Mutations in a minibinder designed against a DUF7351 domain-containing protein

The target is a DUF7351 domain-containing protein from Halobacteria archaeon AArc-m2/3/4, possibly a single domain of it.

Target sequence: MANRRTLWYCEAITWDVCPHCAGHFDEATIDTVSVSDYPWFAAIGCESSTLVTFGLRCQRCGVSFRMPAFYYVLTRPPTIAFFHDHDIDYRSLELEYGSYSWTWETIPREDGVPVRLVIDDELLEIELDRTLETRSYRRTARE

Starting binder sequence: MSLEEIVKKYKDDADKLYEELSKYAEERGLSDIFMKFVEALVEAADKFSESDLVDVLEDLEKGEINLFKVIGILLKR

This is the structural model for those sequences.
């Protein structure tokens, strides 16, 4: 399915692997787009009005990718553990309209990207820096 | 033939669309990444409007793969 192939590309990028040539990426560029221009993001759980994107250029082949920051977060160890604690296997996720039991938002910042994910009554706040390393994370109960 | 003309004429015929985009890429010396991603796009061309598909292909011609433009279209039922 073309959707699964596209998501596989996103996943490879989250591991710093160019899906074209297996090279590594330069430091990320951070940009935003309005969710009103891409309203399907709301249908898959986005609760923010802006979508933060990472732009990544492969050092080997020069191809540039731009992907949603929330998707990059999905493969970070704190996020995988968060999903697991709520009985979700991130490798079994299907990004289809109306199939999500969790919501998310991204908050644009100058030098990093905080992402908030909510599953059940728990919140994960995770922030990536410009090198896409996890700067910090915190889990709290929601009221 | 431009990307707009190719898409307008062949969007509904995945094999022809692939063939014509391959010719387009060869004529312009585009990198292998163009055709690799085109393989994915032509399988799902029916989910794109003509303008959305052209937009993604024009990005790709520049060597830019804007996955946020593709994911949303492919998630539609």
């Amino acid at each position: 399915m073309a959707n699964r192939r596209t998501l596989w590309y996103c996943e490879a990028i989250t591991w710093d692997v160019c899906p074209h040539c297996a090279g590594h990426f330069d430091e990320a560029t951070i940009d935003t787009v309005s969710v009103s221009d891409y309203p399907w993001f709301a249908a898959i759980g986005c609760e923010s009005s802006t979508l933060v994107t990472f732009g990544l250029r492969c050092q080997r082949c020069g191809v540039s990718f731009r992907m949603p920051a929330f998707y990059y977060v999905l493969t970070r160890p704190p996020t995988i553990a968060f999903f697991h604690d709520h009985d979700i296997d991130y490798r079994s996720l299907e990004l289809e309209y109306g199939s999500y039991s969790w919501t998310w938002e991204t908050i644009p910042r100058e030098d990093g990207v905080p992402v908030r994910l909510v599953i059940d009554d728990e919140l994960l706040e995770i922030e990536l820096d410009r090198t896409l390393e996890t700067r910090s994370y915190r889990r709290t109960a929601r009221e | 033939m431009s990307l707009e003309e190719i898409v307008k004429k062949y969007k509904d015929d995945a094999d022809k669309l692939y063939e014509e985009l391959s010719k387009y890429a060869e004529e312009r010396g585009l990198s292998d990444i163009f055709m690799k991603f085109v393989e994915a796009l032509v399988e799902a061309a029916d989910k794109f409007s003509e303008s959305d598909l052209v937009d993604v292909l024009e990005d790709l011609e520049k060597g830019e793969i804007n996955l946020f433009k593709v994911i949303g279209i492919l998630l539609k039922r």

Every structure and outcome here reflects how a predictive model sees the interface, and none is a laboratory measurement.

The first candidate carries F37M+K69R. Binder Phe37 lies in a helix and rests on target Tyr9, while Lys69, in the binder's C-terminal helix, grazes target Tyr38. The candidate comes out behind the starting design in the prediction, with no reliable placement on the target. Losing the aromatic pairing with Tyr9 may matter, but the two mutations cannot be judged separately.

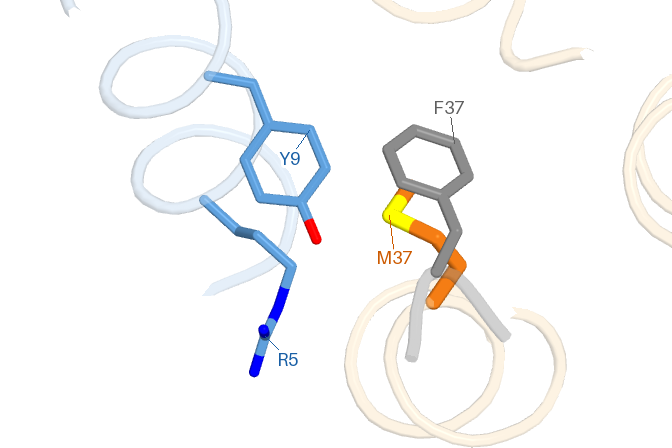
F37M beside target Arg5 and Tyr9, with the old side chain in gray, the new one in orange and target residues in blue. Dashes in these pictures mark polar contacts in a single prediction; the discussion ignores those that don't recur across predictions.

G63L alters a binder loop glycine whose backbone hydrogen-bonds to that of target Ser64. The prediction puts this candidate far behind, and no dependable complex emerges. Glycine can adopt backbone angles that are costly for leucine, and the loop may need them to meet the target's strand.

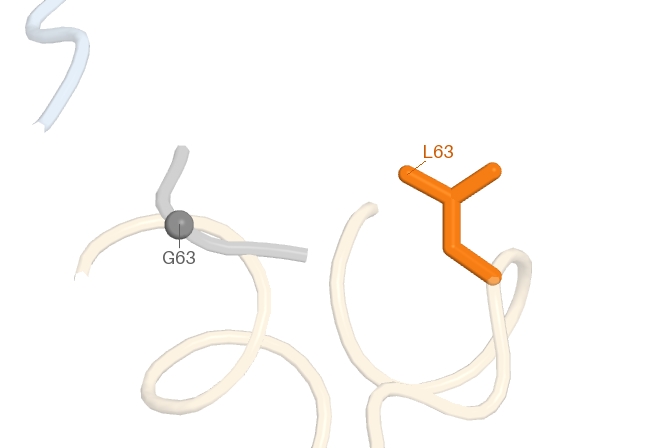
G63L laid onto the earlier design's pose, with no target residue near enough to draw.

In E43Q+K69E, binder Glu43 is a helix residue without lasting target contact, and Lys69 only brushes target Tyr38. This candidate falls far behind, and its position on the target is uncertain. Such sparse contacts do not explain the loss, although both mutations alter charge.

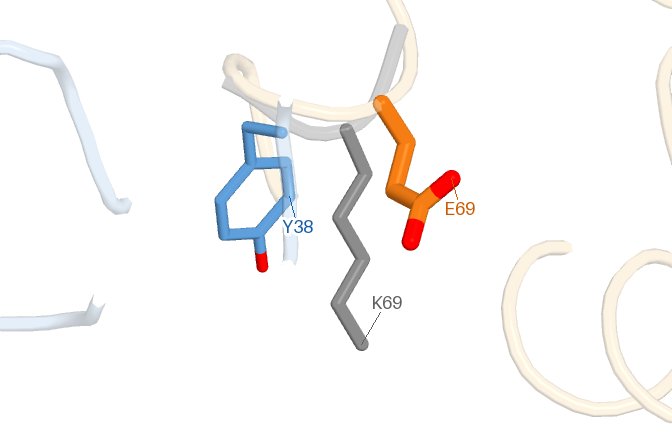
K69E with target Tyr38.

F37Y+I65G changes the binder ring that rests on target Tyr9, along with Ile65, in a short binder strand. Ile65 lies against target Val63 and Phe65 and forms backbone hydrogen bonds with target Ser64 and Arg66. The pair comes out far behind, without a trustworthy docked structure. Glycine removes a hydrophobic side chain and favors strands poorly, which could loosen this pairing, but the added hydroxyl at 37 may also contribute.

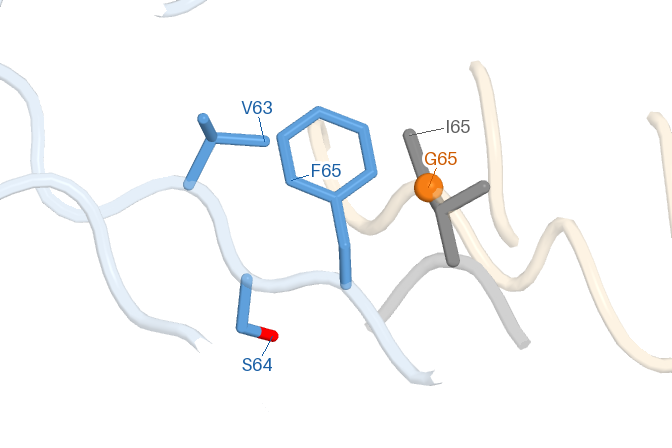
I65G with target Val63, Ser64 and Phe65.

E39W replaces a binder helix glutamate that lightly touches target Arg5. The candidate comes out about level, so the starting sequence remains the working design. Trp39 makes similarly little contact with Arg5. Elsewhere, small rearrangements include binder Lys76 gaining contact with target Trp40 as binder Ile71 loses it. Position 39 seems peripheral enough to accept a large ring without profiting from it.

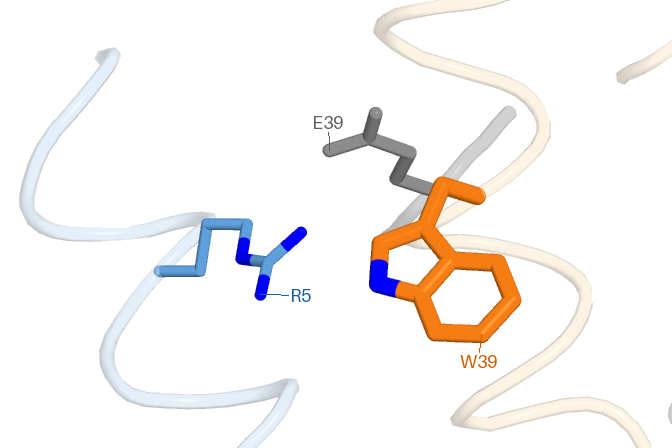
E39W with target Arg5.

G63L+I73S combines leucine at the binder glycine that bonds to target Ser64 with a mutation of Ile73, a C-terminal helix residue that skims target Trp40. The prediction leaves it far behind and cannot place it reliably. G63L does the same alone, so little can be learned about Ser73.

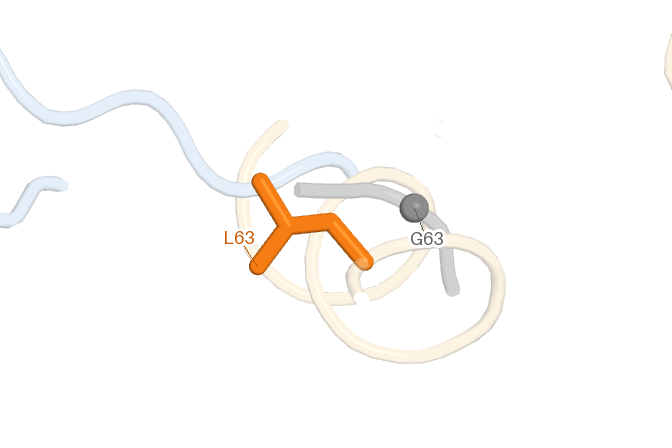
G63L in this double mutant, overlaid on the earlier design's pose, with no target residue close enough to show.

F68V acts near the start of the binder's C-terminal helix, where Phe68 contacts target Val33, Tyr38, Phe41, Thr53, Arg66 and Pro68. It comes out far ahead in the prediction and becomes the working design. The binder shifts, and Val68 gives up Val33 while keeping the other contacts, reaching target Met67 and forming a backbone hydrogen bond with target Arg66. Binder Lys36, Phe37 and Lys69 gain contacts with target Tyr9, Phe65 and Trp40, respectively, while binder Ile71 and Leu75 leave Trp40 and Ile65 leaves target Val63. A compact hydrophobic side chain probably lets the backbone settle closer to the target's strand than the ring allows.

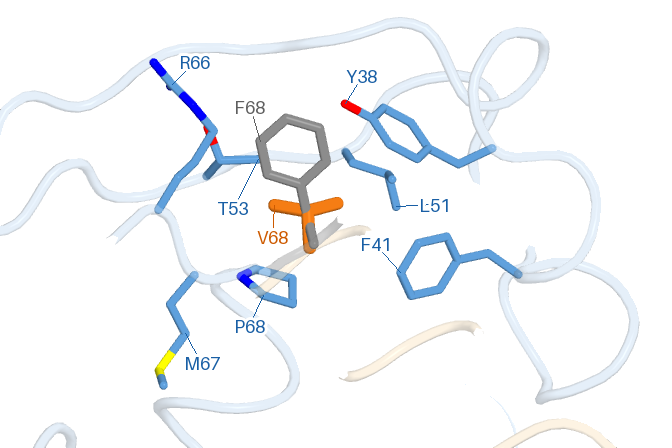
F68V among target Tyr38, Phe41, Leu51, Thr53, Arg66, Met67 and Pro68.

F37I+V68F changes binder Phe37, now against target Tyr9 and Phe65, and restores the ring at 68, where valine sits by target Tyr38 and Phe41 and bonds to the Arg66 backbone. This candidate lands far behind the working design. Phe68 resumes its original contacts without that hydrogen bond, and Ile37 keeps only Tyr9. The reversal at 68 could account for the loss, leaving the effect of Ile37 unclear.

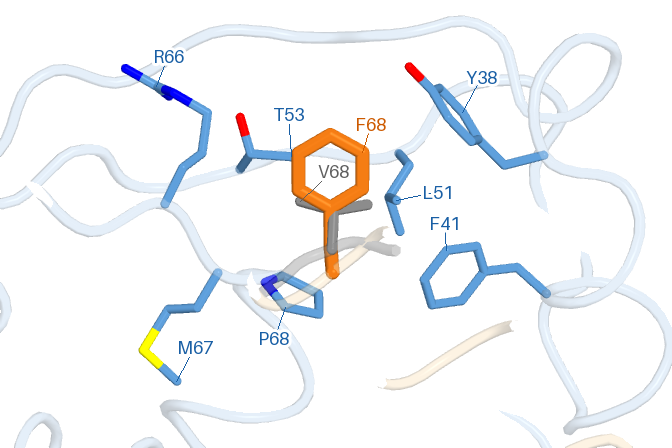
V68F among target Tyr38, Phe41, Leu51, Thr53, Arg66, Met67 and Pro68.

In F48H+N66D, binder Phe48 is a loop residue with no persistent target contact, and Asn66, in the binder's strand, lightly touches target Tyr38 and Arg66. The prediction places the pair ahead, and both mutations join F68V in the working design. Asp66 lies against target Arg66 and forms a salt bridge with it, while His48 stays off the interface. The binder shifts again: its Ile33 trades target Val63 for Tyr9, its Lys36 loses Tyr9, its Ala40 meets target Ala2, and its Val68 gains a backbone hydrogen bond to target Trp40. The new charge pair is the likeliest benefit, though neither mutation is tested alone.

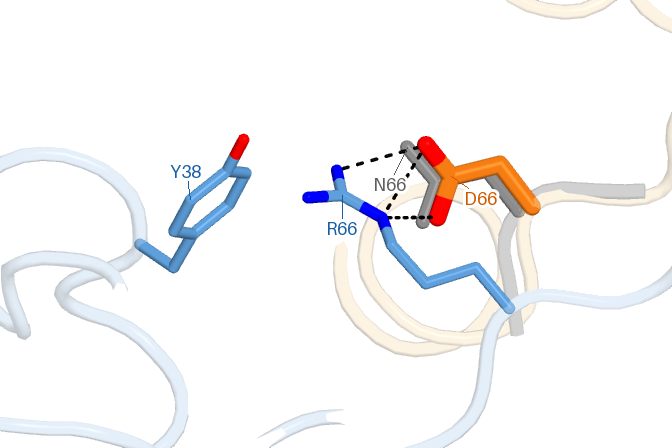
N66D with target Tyr38 and Arg66.

F37L+L74S replaces the binder's Phe37, on target Tyr9, and Leu74, which grazes target Ala2, Asn3, Thr6 and Leu95 from the C-terminal helix. The result is far behind the working design. Leu37 still meets Tyr9, and Ser74 touches Asn3. The contacts offer no clear explanation, although leucine lacks the flat aromatic face and serine may weaken the helix.

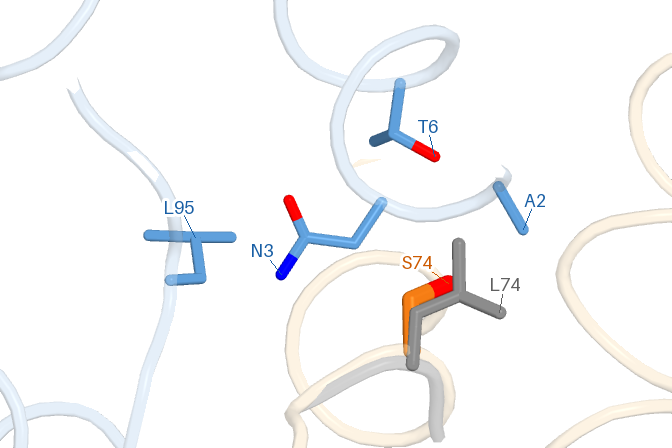
L74S with target Ala2, Asn3, Thr6 and Leu95.

A40W+I65W enlarges binder Ala40, a helix residue against target Ala2, and Ile65, which rests on target Phe65 in the strand pairing. This candidate also comes out far behind. Binder Trp40 reaches target Arg5, Thr6 and Tyr9, while Trp65 keeps the backbone bonds and Phe65 and adds target Tyr9 and Cys10. However, binder Phe37 loses Tyr9, Glu39 loses a salt bridge with target Arg5, and Val68 loses target Pro68. The added bulk appears to displace useful contacts, though either tryptophan could be responsible.

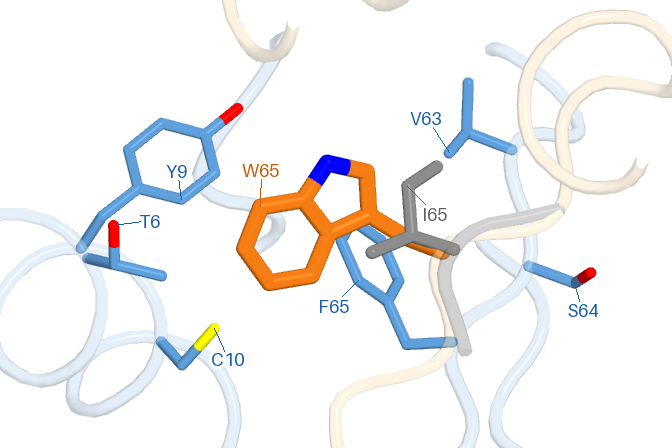
I65W with target Thr6, Tyr9, Cys10, Val63, Ser64 and Phe65.

D66Y replaces the binder aspartate that forms a salt bridge with target Arg66. In the prediction it drops far behind, with no well-defined binding arrangement. Earlier designs dock with neutral asparagine here, so the size of tyrosine probably adds to the cost of losing the charge.

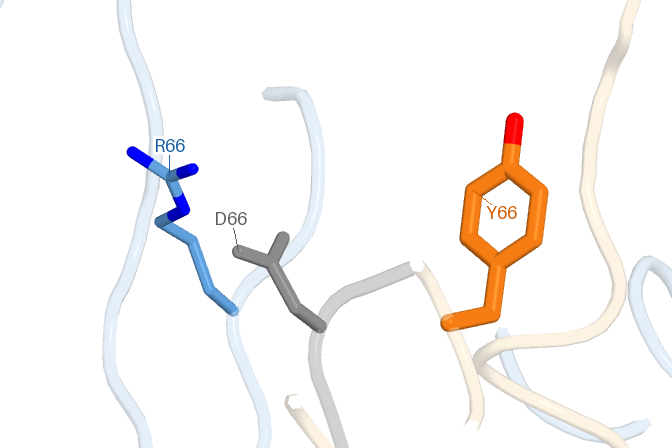
D66Y laid onto the earlier design's pose, with target Arg66.

L41M changes a binder helix residue that has no regular contact with the target. The candidate comes out roughly even and is not carried forward. Met41 also stays clear of the target, as expected for a conservative exchange away from the interface.

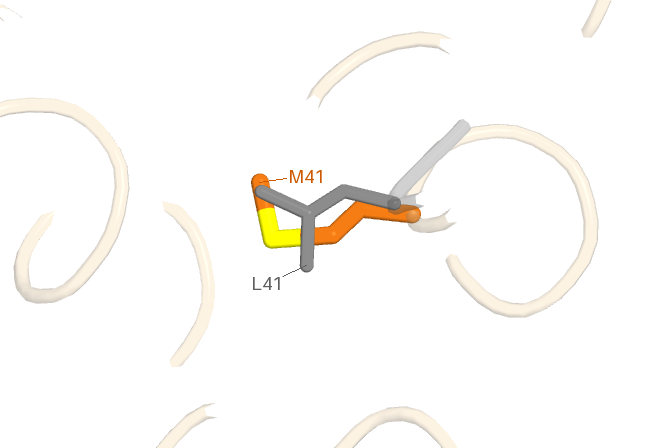
L41M, with no target residue near enough to draw.

G72L+K76E alters binder Gly72, which brushes target Trp40 from the C-terminal helix, and Lys76 in the tail beyond. Lys76 lies against target Glu96 and forms backbone hydrogen bonds with target Leu95 and Tyr97. The prediction sets this candidate far behind and yields no reliable complex. Glutamate at 76 could repel Glu96, and leucine at 72 could crowd Trp40, but these effects are not separated.

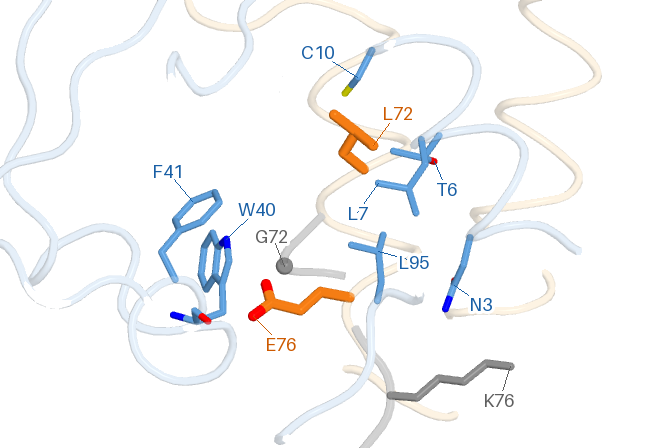
G72L+K76E laid onto the earlier design's pose, with target Asn3, Thr6, Leu7, Cys10, Trp40, Phe41 and Leu95.

I33L mutates a binder helix residue lying against target Tyr9 and His20. It comes out about level, and the working design keeps isoleucine. Leu33 touches the same residues, suggesting that either branched hydrophobic shape suits this patch.

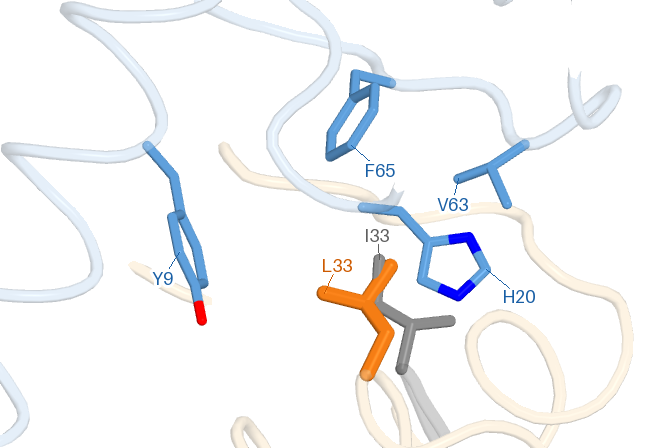
I33L with target Tyr9, His20, Val63 and Phe65.

F37M+V68D changes binder Phe37, on target Tyr9, and Val68, which contacts target Tyr38, Phe41, Arg66, Met67 and Pro68 and has a backbone hydrogen bond to target Trp40. The candidate ends up far behind. Met37 retains Tyr9, and Asp68 keeps Tyr38, Phe41 and the hydrogen bond but loses the rest. Binder Asp66 also loses its salt bridge, and binder Ile71 leaves Phe41. A charge in this largely hydrophobic site is a plausible cause, although Met37 may share responsibility.

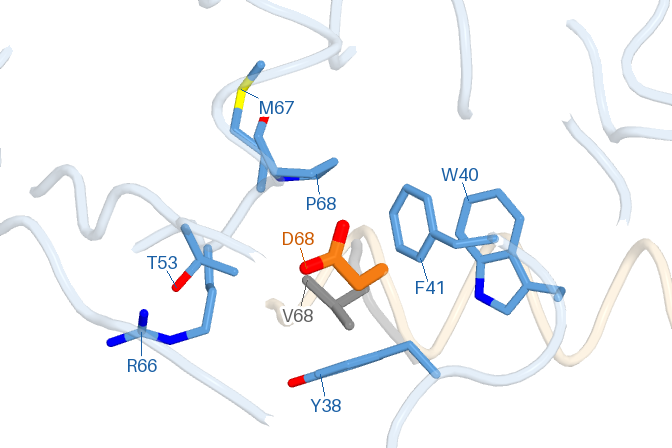
V68D with target Tyr38, Trp40, Phe41, Thr53, Arg66, Met67 and Pro68.

The best design overall carries F48H+N66D+F68V. It comes out far ahead of the start, and its interface is predicted with confidence.

Final binder sequence: MSLEEIVKKYKDDADKLYEELSKYAEERGLSDIFMKFVEALVEAADKHSESDLVDVLEDLEKGEIDLVKVIGILLKR

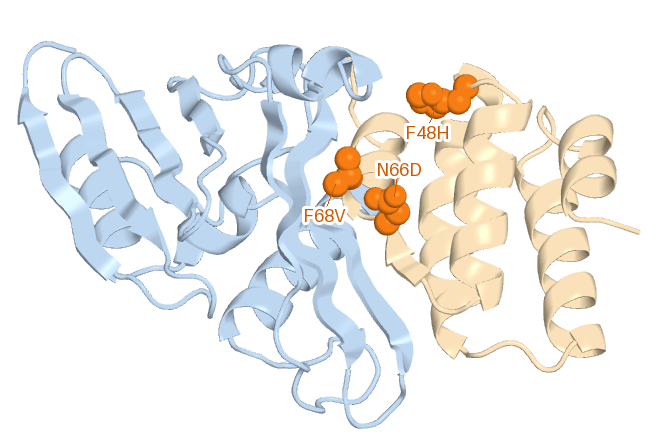
The whole final complex, with the target in pale blue, the binder in pale orange and side chains that differ from the start as orange spheres.

Against this target, the predictions favor a binder whose backbone pairs with target Ser64 and Arg66 through Gly63, Ile65 and Leu67. The clearest gain comes from a compact hydrophobic side chain at binder position 68, where valine fits by target Tyr38, Phe41 and Pro68 much better than phenylalanine. A small acidic residue at binder position 66, facing target Arg66, also appears favorable. Farther along, binder Ile71 and Leu75 provide hydrophobic contact around target Phe41, Ile44 and Leu95, and binder Lys76 bonds through its backbone beside target Glu96. Target Tyr9 is covered by isoleucine or leucine at binder position 33 and by Phe37, which is prudent to keep, although it is never mutated alone.

The predictions argue most directly against leucine at binder position 63 and aromatic rings at 66 or 68. With less certainty, because they appear only in pairs, they disfavor glycine or tryptophan at 65, bulk at 40 or 72, serine at 74, and acidic residues at 68, 69 or 76.